Scientist: The target is the DNA repair protein RecO from the Patescibacteria group, possibly a single domain of it: MTNTYKTEAIVIKRRNWKEADKILTVFTKEYGKINVVAKGVRKLSSRRAPVVELFNHTELMLHQASFLDIVTEAAIHNSFETIKKDLVRISRAYEACELVEYLTGEDQENEDVFYLLLSYLEQINTHEPASTAQFKRQILSALGYLSEKDSIEQEIDAFIESIAERRLTAPRIYE

The starting minibinder is: MTAKELYKMAEELKKKFGNPEDVKHLLGFARMLVNNGDDDFELDEDLLKQFKELYDKVKKEKQ

Predicted structure:
């Protein structure tokens, strides 16, 4: 099986696909942002559905395929349950995932971005409040849009939107 | 209650009160759940309570 590989990943976006499947956008430790198919996860009896929930830090086994790579096995490292039961924390986590999705290219490895996102989700899950502004600066720096010497004083969201050429849409239900 | 049902609740507020910032946030949250394919599953009870509390707060403030 030379066409299989394993990676740690964070589930940053999902959408329904066909009758019983989802397409996951994941940010992986070794392979950057990729899209993968999770088969059968919309069935009520699925044992895999909980493993591929949004925000999860997972270990994925993937099979290389012609359309999108296919999840063959998955195990949870962290499900971030505190985030998932709290409207404000979900809002912050979704904002973080949107930023990473908008600012990163597909298949562009960036272990710094992977760990920055993971650490931020852990902070949201256990600490309150996490610094959204600091996270945004760290992501921009890791992607090369800011140097260590830069001090961005303008609205950071406007800067991000100009780079991504997209509007930020995550809800901001704070406090 | 499903994400689609939450979306319908937020749409009712938009129809009645227009699209002020707090209505936008409720609608955006429900849309986020639908876009991530959670529209077919029931929400957690604690999360649903929080949404309903925010919904009721918006409804009272706009009367």
């Amino acid at each position: 099986m030379t066409n299989t590989y394993k990676t740690e990943a964070i589930v940053i976006k999902r959408r329904n696909w066909k009758e019983a499947d989802k397409i996951l956008t994941v940010f992986t430790k070794e392979y950057g942002k990729i899209n993968v198919v999770a088969k059968g996860v919309r069935k009520l009896s699925s044992r895999r559905a909980p493993v591929v929930e949004l925000f999860n830090h997972t270990e994925l086994m993937l099979h290389q395929a012609s359309f999108l790579d296919i999840v063959t096995e998955a195990a949870i490292h962290n499900s971030f349950e505190t985030i998932k039961k709290d409207l404000v924390r979900i809002s912050r986590a979704y904002e973080a995932c949107e930023l990473v999705e908008y600012l990163t290219g597909e298949d562009q490895e960036n272990e710094d971005v992977f760990y920055l996102l993971l650490s931020y989700l852990e902070q949201i899950n256990t600490h309150e409040p996490a610094s959204t502004a600091q996270f945004k600066r760290q992501i921009l720096s890791a992607l090369g849009y800011l140097s260590e010497k830069d001090s961005i004083e303008q609205e950071i969201d406007a800067f991000i939107e100009s780079i991504a050429e997209r509007r930020l849409t995550a809800p901001r239900i704070y406090e | 209650m499903t994400a689609k049902e939450l979306y319908k609740m937020a749409e009712e507020l938009k129809k009645k009160f227009g699209n002020p910032e707090d209505v936008k946030h409720l609608l955006g949250f429900a849309r986020m759940l639908v876009n991530n394919g959670d529209d077919d599953f029931e929400l957690d009870e604690d999360l649903l309570k929080q949404f309903k509390e925010l919904y009721d707060k918006v409804k009272k403030e706009k009367q």

Where do they meet?

Colleague: The binder's second helix lies along target Leu54, Ile90, Tyr94, Pro171 and Ile173, and reaches a basic strand region around Arg14 and Lys22. Its third helix covers target Lys85 and Leu87. Nothing here is measured; all structures and binding effects are computed. Each mutant is compared with the template, the best design so far.

Scientist: What does His25Tyr+Gln50Trp do to the binder?

Colleague: It ranks far worse, with no reliable pose. His25 only grazes the target around Arg172, but Gln50 hydrogen-bonds to the backbone of target Lys85 and Leu87. Tryptophan may be unable to replace those bonds, though either substitution could be responsible.

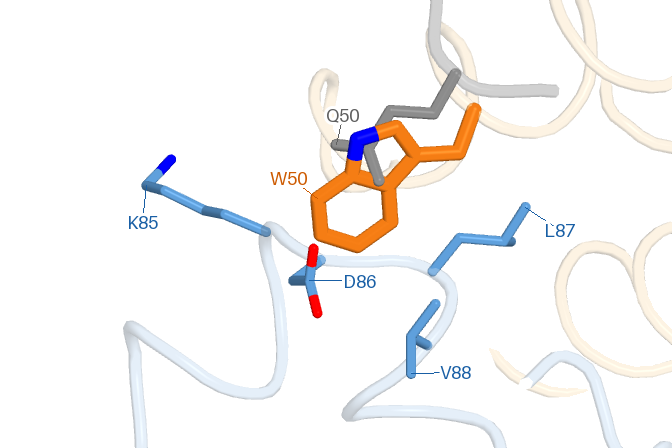
Gln50Trp overlaid on the template's pose near target Lys85 and Leu87, with the old side chain gray, the new one orange and target residues blue. Dashes in these pictures mark polar contacts in a single prediction; only those that persist from model to model count as bonds in the text.

Scientist: And Leu47Gln+Gln50Ile?

Colleague: A large predicted loss, again without a trustworthy pose. Leu47 packs against target Leu87 and Ile90. The pair puts an amide at that greasy contact and a hydrocarbon where hydrogen bonds were, so both are plausible mismatches.

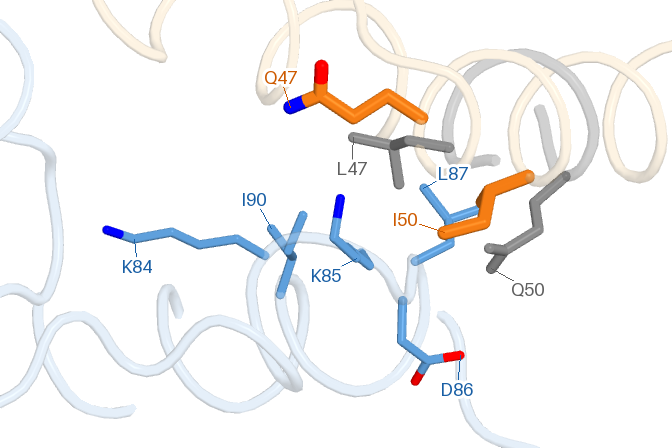
Leu47Gln+Gln50Ile overlaid on the template's pose beside target Lys85, Leu87 and Ile90.

Scientist: How does Asp46Pro fare?

Colleague: It scores below the template. Both side chains merely brush target Lys85, and binder Asp38 even gains a salt bridge to target Lys22, so contacts don't explain it. Proline might disturb the third helix.

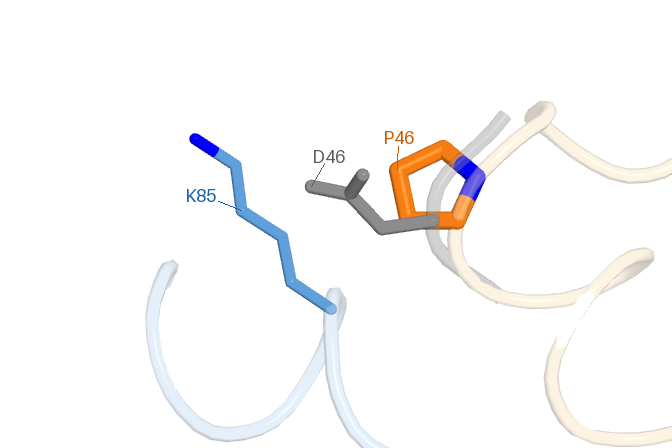
Asp46Pro beside target Lys85.

Scientist: What about Asn36Ser?

Colleague: Predicted affinity falls. Asn36 hydrogen-bonds to the backbone of target Arg14 and rests on target Leu54, and serine seems too short for either job. Binder Phe29 also loses its packing on target Pro171.

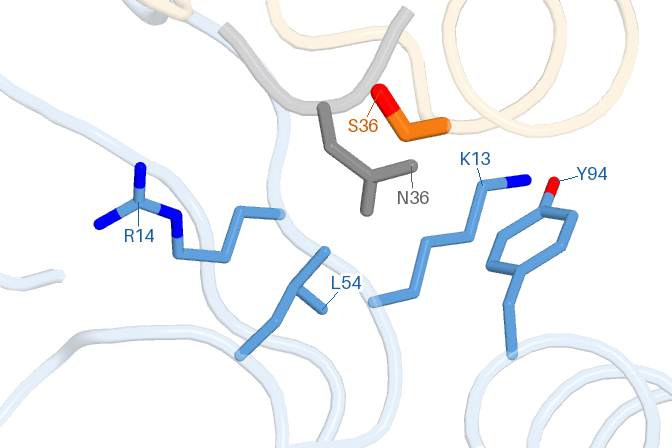
Asn36Ser among target Lys13, Arg14, Leu54 and Tyr94.

Scientist: And Leu47Trp?

Colleague: That is expected to be a much weaker binder, and its placement is uncertain. Tryptophan is hydrophobic too, but probably too bulky for leucine's spot against target Leu87 and Ile90.

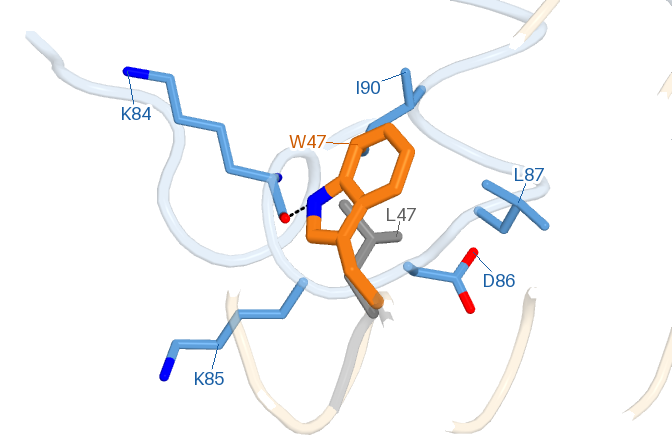
Leu47Trp near target Leu87 and Ile90.

Scientist: What happens with Asn36Lys+Asp38Ser?

Colleague: It ranks worse, and the binder shifts. Asn36's backbone bond and Asp38's salt bridge, both to target Arg14, disappear, while Lys36 only skims target Glu95 and Glu98. Binder Asp44 and Glu45 now pair with Arg14, but Phe29 leaves target Pro171 and Ile173, apparently a poor exchange.

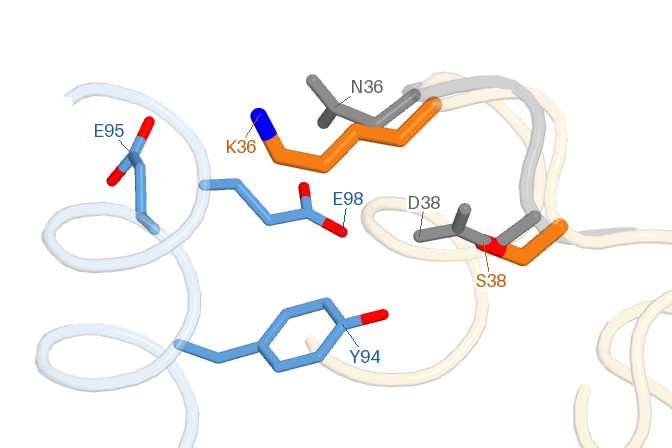
Asn36Lys+Asp38Ser near target Tyr94, Glu95 and Glu98, with the old binder overlaid on the new pose.

Scientist: How about Asn35Glu?

Colleague: A predicted gain, so this becomes the template. Like asparagine, glutamate makes only glancing contact with target Arg14 and Arg15, though it also brushes Tyr94. Its negative charge may suit those arginines without a direct salt bridge. Binder Leu47 also settles against target Lys85.

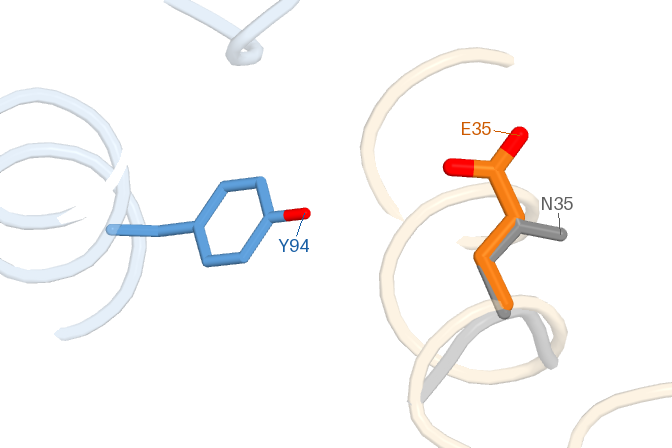
Asn35Glu beside target Tyr94.

Scientist: And Arg31Lys+Leu47Thr?

Colleague: The mutant scores below the new template. Position 31 loses a faint contact with target Thr169. Thr47 hydrogen-bonds to the backbone of target Lys84, Lys85 and Asp86 and still touches Leu87, but no longer reaches Ile90. That lost packing may outweigh the new bonds, though the substitutions aren't separated.

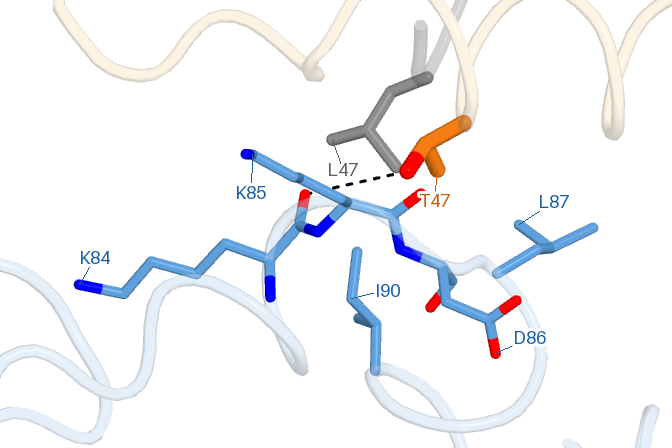
Leu47Thr beside target Lys84, Lys85, Asp86, Leu87 and Ile90.

Scientist: What does Phe41Leu do?

Colleague: It ranks about level, and the template stays. Phe41, in the binder's loop, packs on target Leu44, whereas leucine finds no lasting contact. Binder Asp40 loses its salt bridge to target Arg42 as Asp38 gains one to target Lys22, which may even things out.

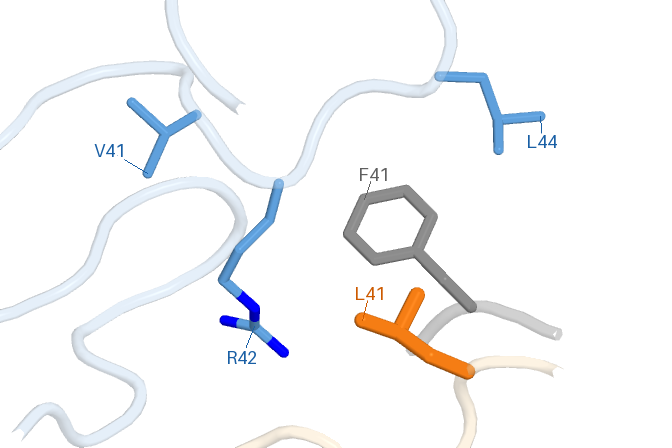
Phe41Leu near target Val41, Arg42 and Leu44.

Scientist: And Asp39Leu+Phe41Tyr?

Colleague: Predicted affinity falls. Leu39 cannot make aspartate's hydrogen bond to target Asn16, and Tyr41 leaves target Leu44, just grazing Ala49. Since Phe41Leu gives up that packing harmlessly, I suspect position 39, but tyrosine may carry its own cost.

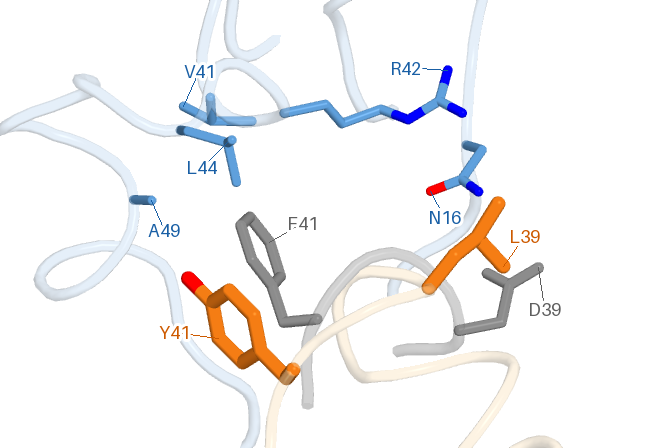
Asp39Leu+Phe41Tyr near target Asn16, Leu44 and Ala49.

Scientist: What comes of Gly28Asn+Met32Ala?

Colleague: Predicted affinity rises, and both enter the template. Where glycine hardly reached target Pro171, Asn28 packs on it and hydrogen-bonds to the backbone of target Thr169. Ala32 gives up methionine's contact with target Ile90 but keeps Tyr94, which binder Phe29 now also reaches. The new backbone bond is a plausible cause, although this pair alone can't establish that.

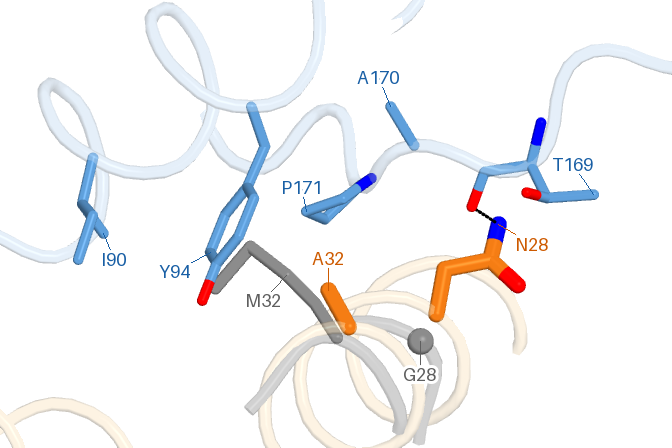
Gly28Asn+Met32Ala beside target Ile90, Tyr94, Thr169 and Pro171.

Scientist: How does Gly37Arg+Asp40Gly do?

Colleague: It is expected to be a weaker binder. Gly37's backbone bond to target Lys22 goes, as do Asp40's salt bridges to target Lys22 and Arg42, and Asp38's to target Arg14. Adding a positive charge while removing a negative one probably suits this basic patch poorly.

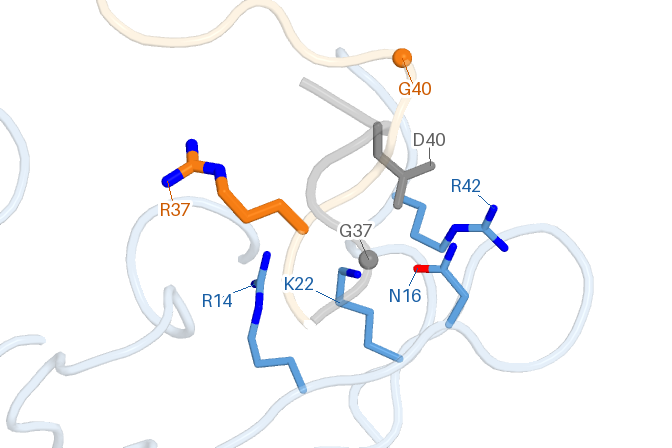
Gly37Arg+Asp40Gly near target Arg14, Lys22 and Arg42.

Scientist: And Phe29Leu+Asp40Gln?

Colleague: A large predicted loss. Phe29 spans target Leu87, Ile90, Tyr94, Pro171 and Ile173, while leucine retains only Leu87 and Pro171. The ring seems needed to fill this hydrophobic patch, but Gln40 also forfeits aspartate's salt bridges and may share the blame.

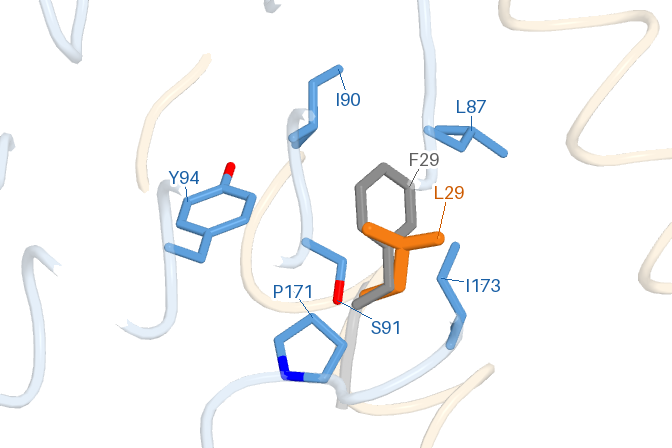
Phe29Leu among target Leu87, Ile90, Tyr94, Pro171 and Ile173.

Scientist: What about Gly37Asp?

Colleague: Predicted affinity is essentially unchanged, so glycine stays. A salt bridge to target Arg14 replaces the backbone bond to target Lys22, apparently an even trade.

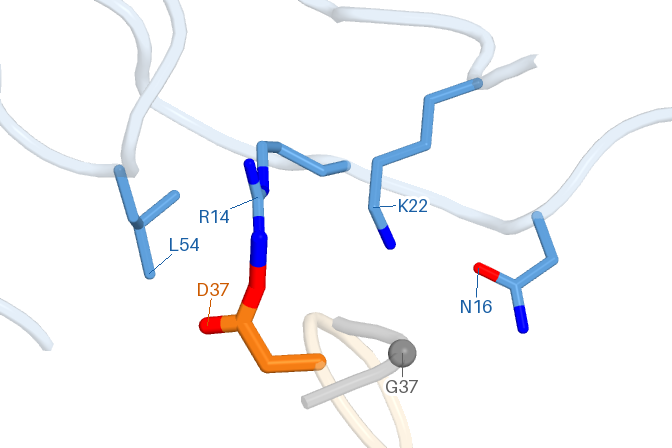
Gly37Asp near target Arg14 and Lys22.

Scientist: And Asp38Gly+Lys52Leu?

Colleague: It scores above the template and replaces it. The contacts don't readily say why. Gly38 gives up the salt bridge to target Arg14, and position 52 has no persistent target contact before or after. Binder Asn36 takes over Gly37's backbone bond to target Lys22, and Asp40 loses its bridge to that lysine. Glycine might relax the loop, or leucine stabilize the third helix.

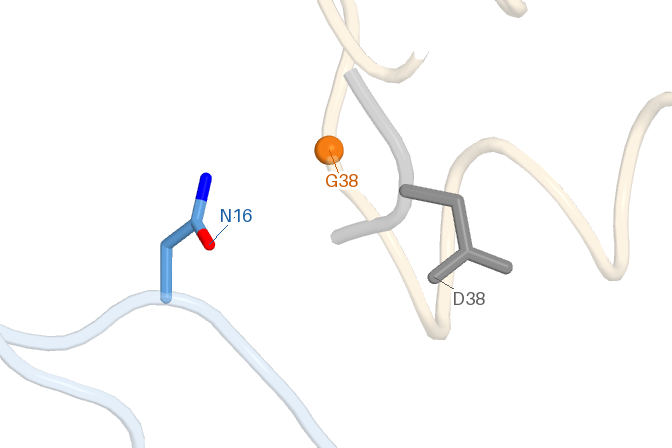
Asp38Gly near target Asn16, with the old binder overlaid on the new pose.

Scientist: What does Asn28Val+Leu47Asp do?

Colleague: It ranks far worse, and no dependable pose emerges. Valine's side chain cannot make Asn28's hydrogen bond to target Thr169, and aspartate brings a charge to where Leu47 meets target Leu87 and Ile90. Either could be costly.

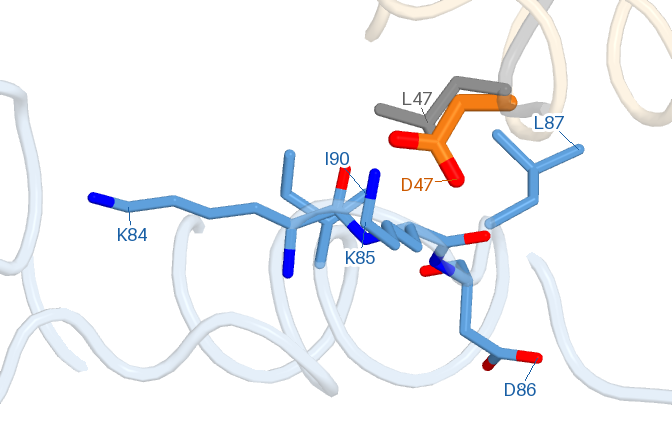
Asn28Val+Leu47Asp overlaid on the template's pose, showing position 47 near target Lys85, Leu87 and Ile90.

Scientist: And Asn36Ala+Asp44Glu?

Colleague: Predicted affinity falls sharply, leaving the pose unresolved. Alanine lacks the amide that bonds to target Arg14's backbone. Glutamate keeps the charge with which Asp44 pairs with target Lys85, so position 36 is the likelier culprit, consistent with Asn36Ser.

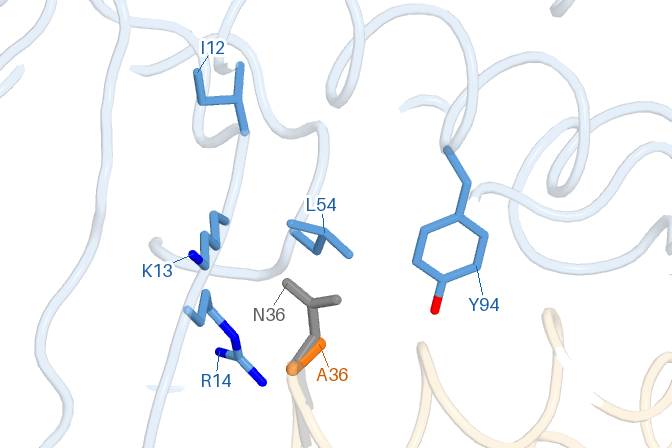
Asn36Ala overlaid on the template's pose near target Arg14, Leu54 and Tyr94.

Scientist: How about Ala32Met?

Colleague: It scores about the same, and alanine stays. Methionine adds packing on target Ile90 and Pro171, but binder Phe29 loses target Tyr94, and Asp44 its bridge to target Lys85. This suggests that the earlier gain from Gly28Asn+Met32Ala came mainly from Asn28.

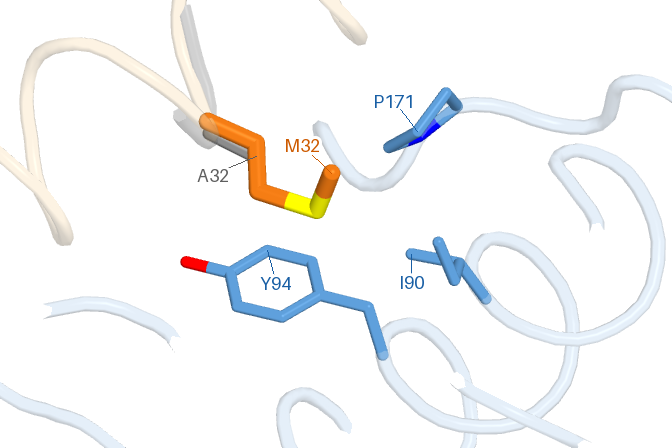
Ala32Met beside target Ile90, Tyr94 and Pro171.

Scientist: And His25Tyr+Leu47Trp?

Colleague: It is expected to be a far weaker binder, with no credible pose. In this template His25 packs on target Arg172 and hydrogen-bonds to its backbone, which tyrosine may disrupt. Yet Leu47Trp alone already brought a large predicted loss, so this says little about position 25.

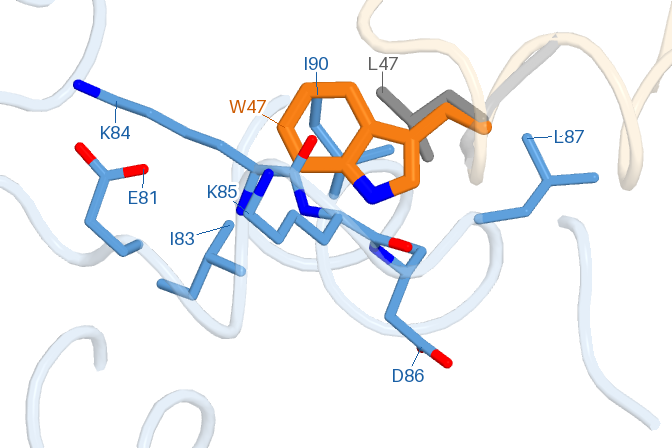
Leu47Trp overlaid on the template's pose near target Lys84, Leu87 and Ile90.

Scientist: Which design comes out best overall?

Colleague: The one carrying Gly28Asn+Met32Ala+Asn35Glu+Asp38Gly+Lys52Leu. It ranks far better than the start, with a confidently predicted interface: MTAKELYKMAEELKKKFGNPEDVKHLLNFARALVENGGDDFELDEDLLKQFLELYDKVKKEKQ

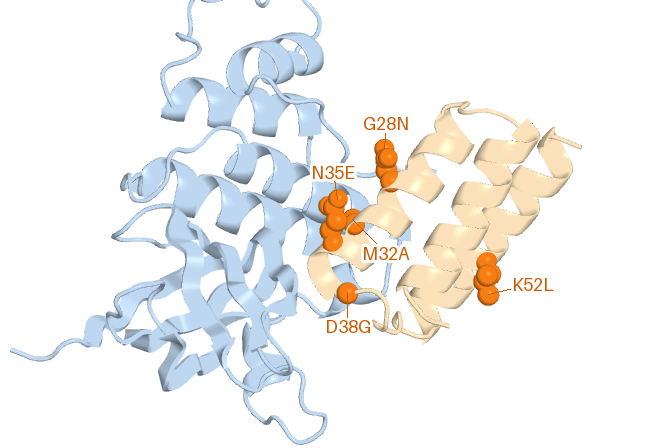
The final complex, with the target pale blue, the binder pale orange and side chains that differ from the start as orange spheres.

Scientist: So what does this target want from a binder?

Colleague: The predictions favor a hydrophobic center ringed by hydrogen bonds to the target's backbone. The center is an aromatic Phe29 spanning target Leu87, Ile90, Tyr94, Pro171 and Ile173, with a medium-sized aliphatic Leu47 against Leu87 and Ile90. Binder Leu54 adds packing on target Ile173, and position 32 accepts alanine or methionine.

Around it, they favor amides: Asn28 for target Thr169, Asn36 for target Arg14, and Gln50 for target Lys85 and Leu87. Binder His25 bonds to target Arg172 and Asp44 pairs with target Lys85, though neither is changed alone, and nor is Gln50. Glutamate is preferred to asparagine at 35, but an extra salt bridge nearby is no guarantee of a predicted gain.

They argue against tryptophan at 47, shortening Asn36 and proline at 46. Less certainly, since these come from paired substitutions, they also disfavor polar residues at 47, a smaller side chain at 29, hydrophobic replacements for Gln50, and positive charge facing the target's basic patch.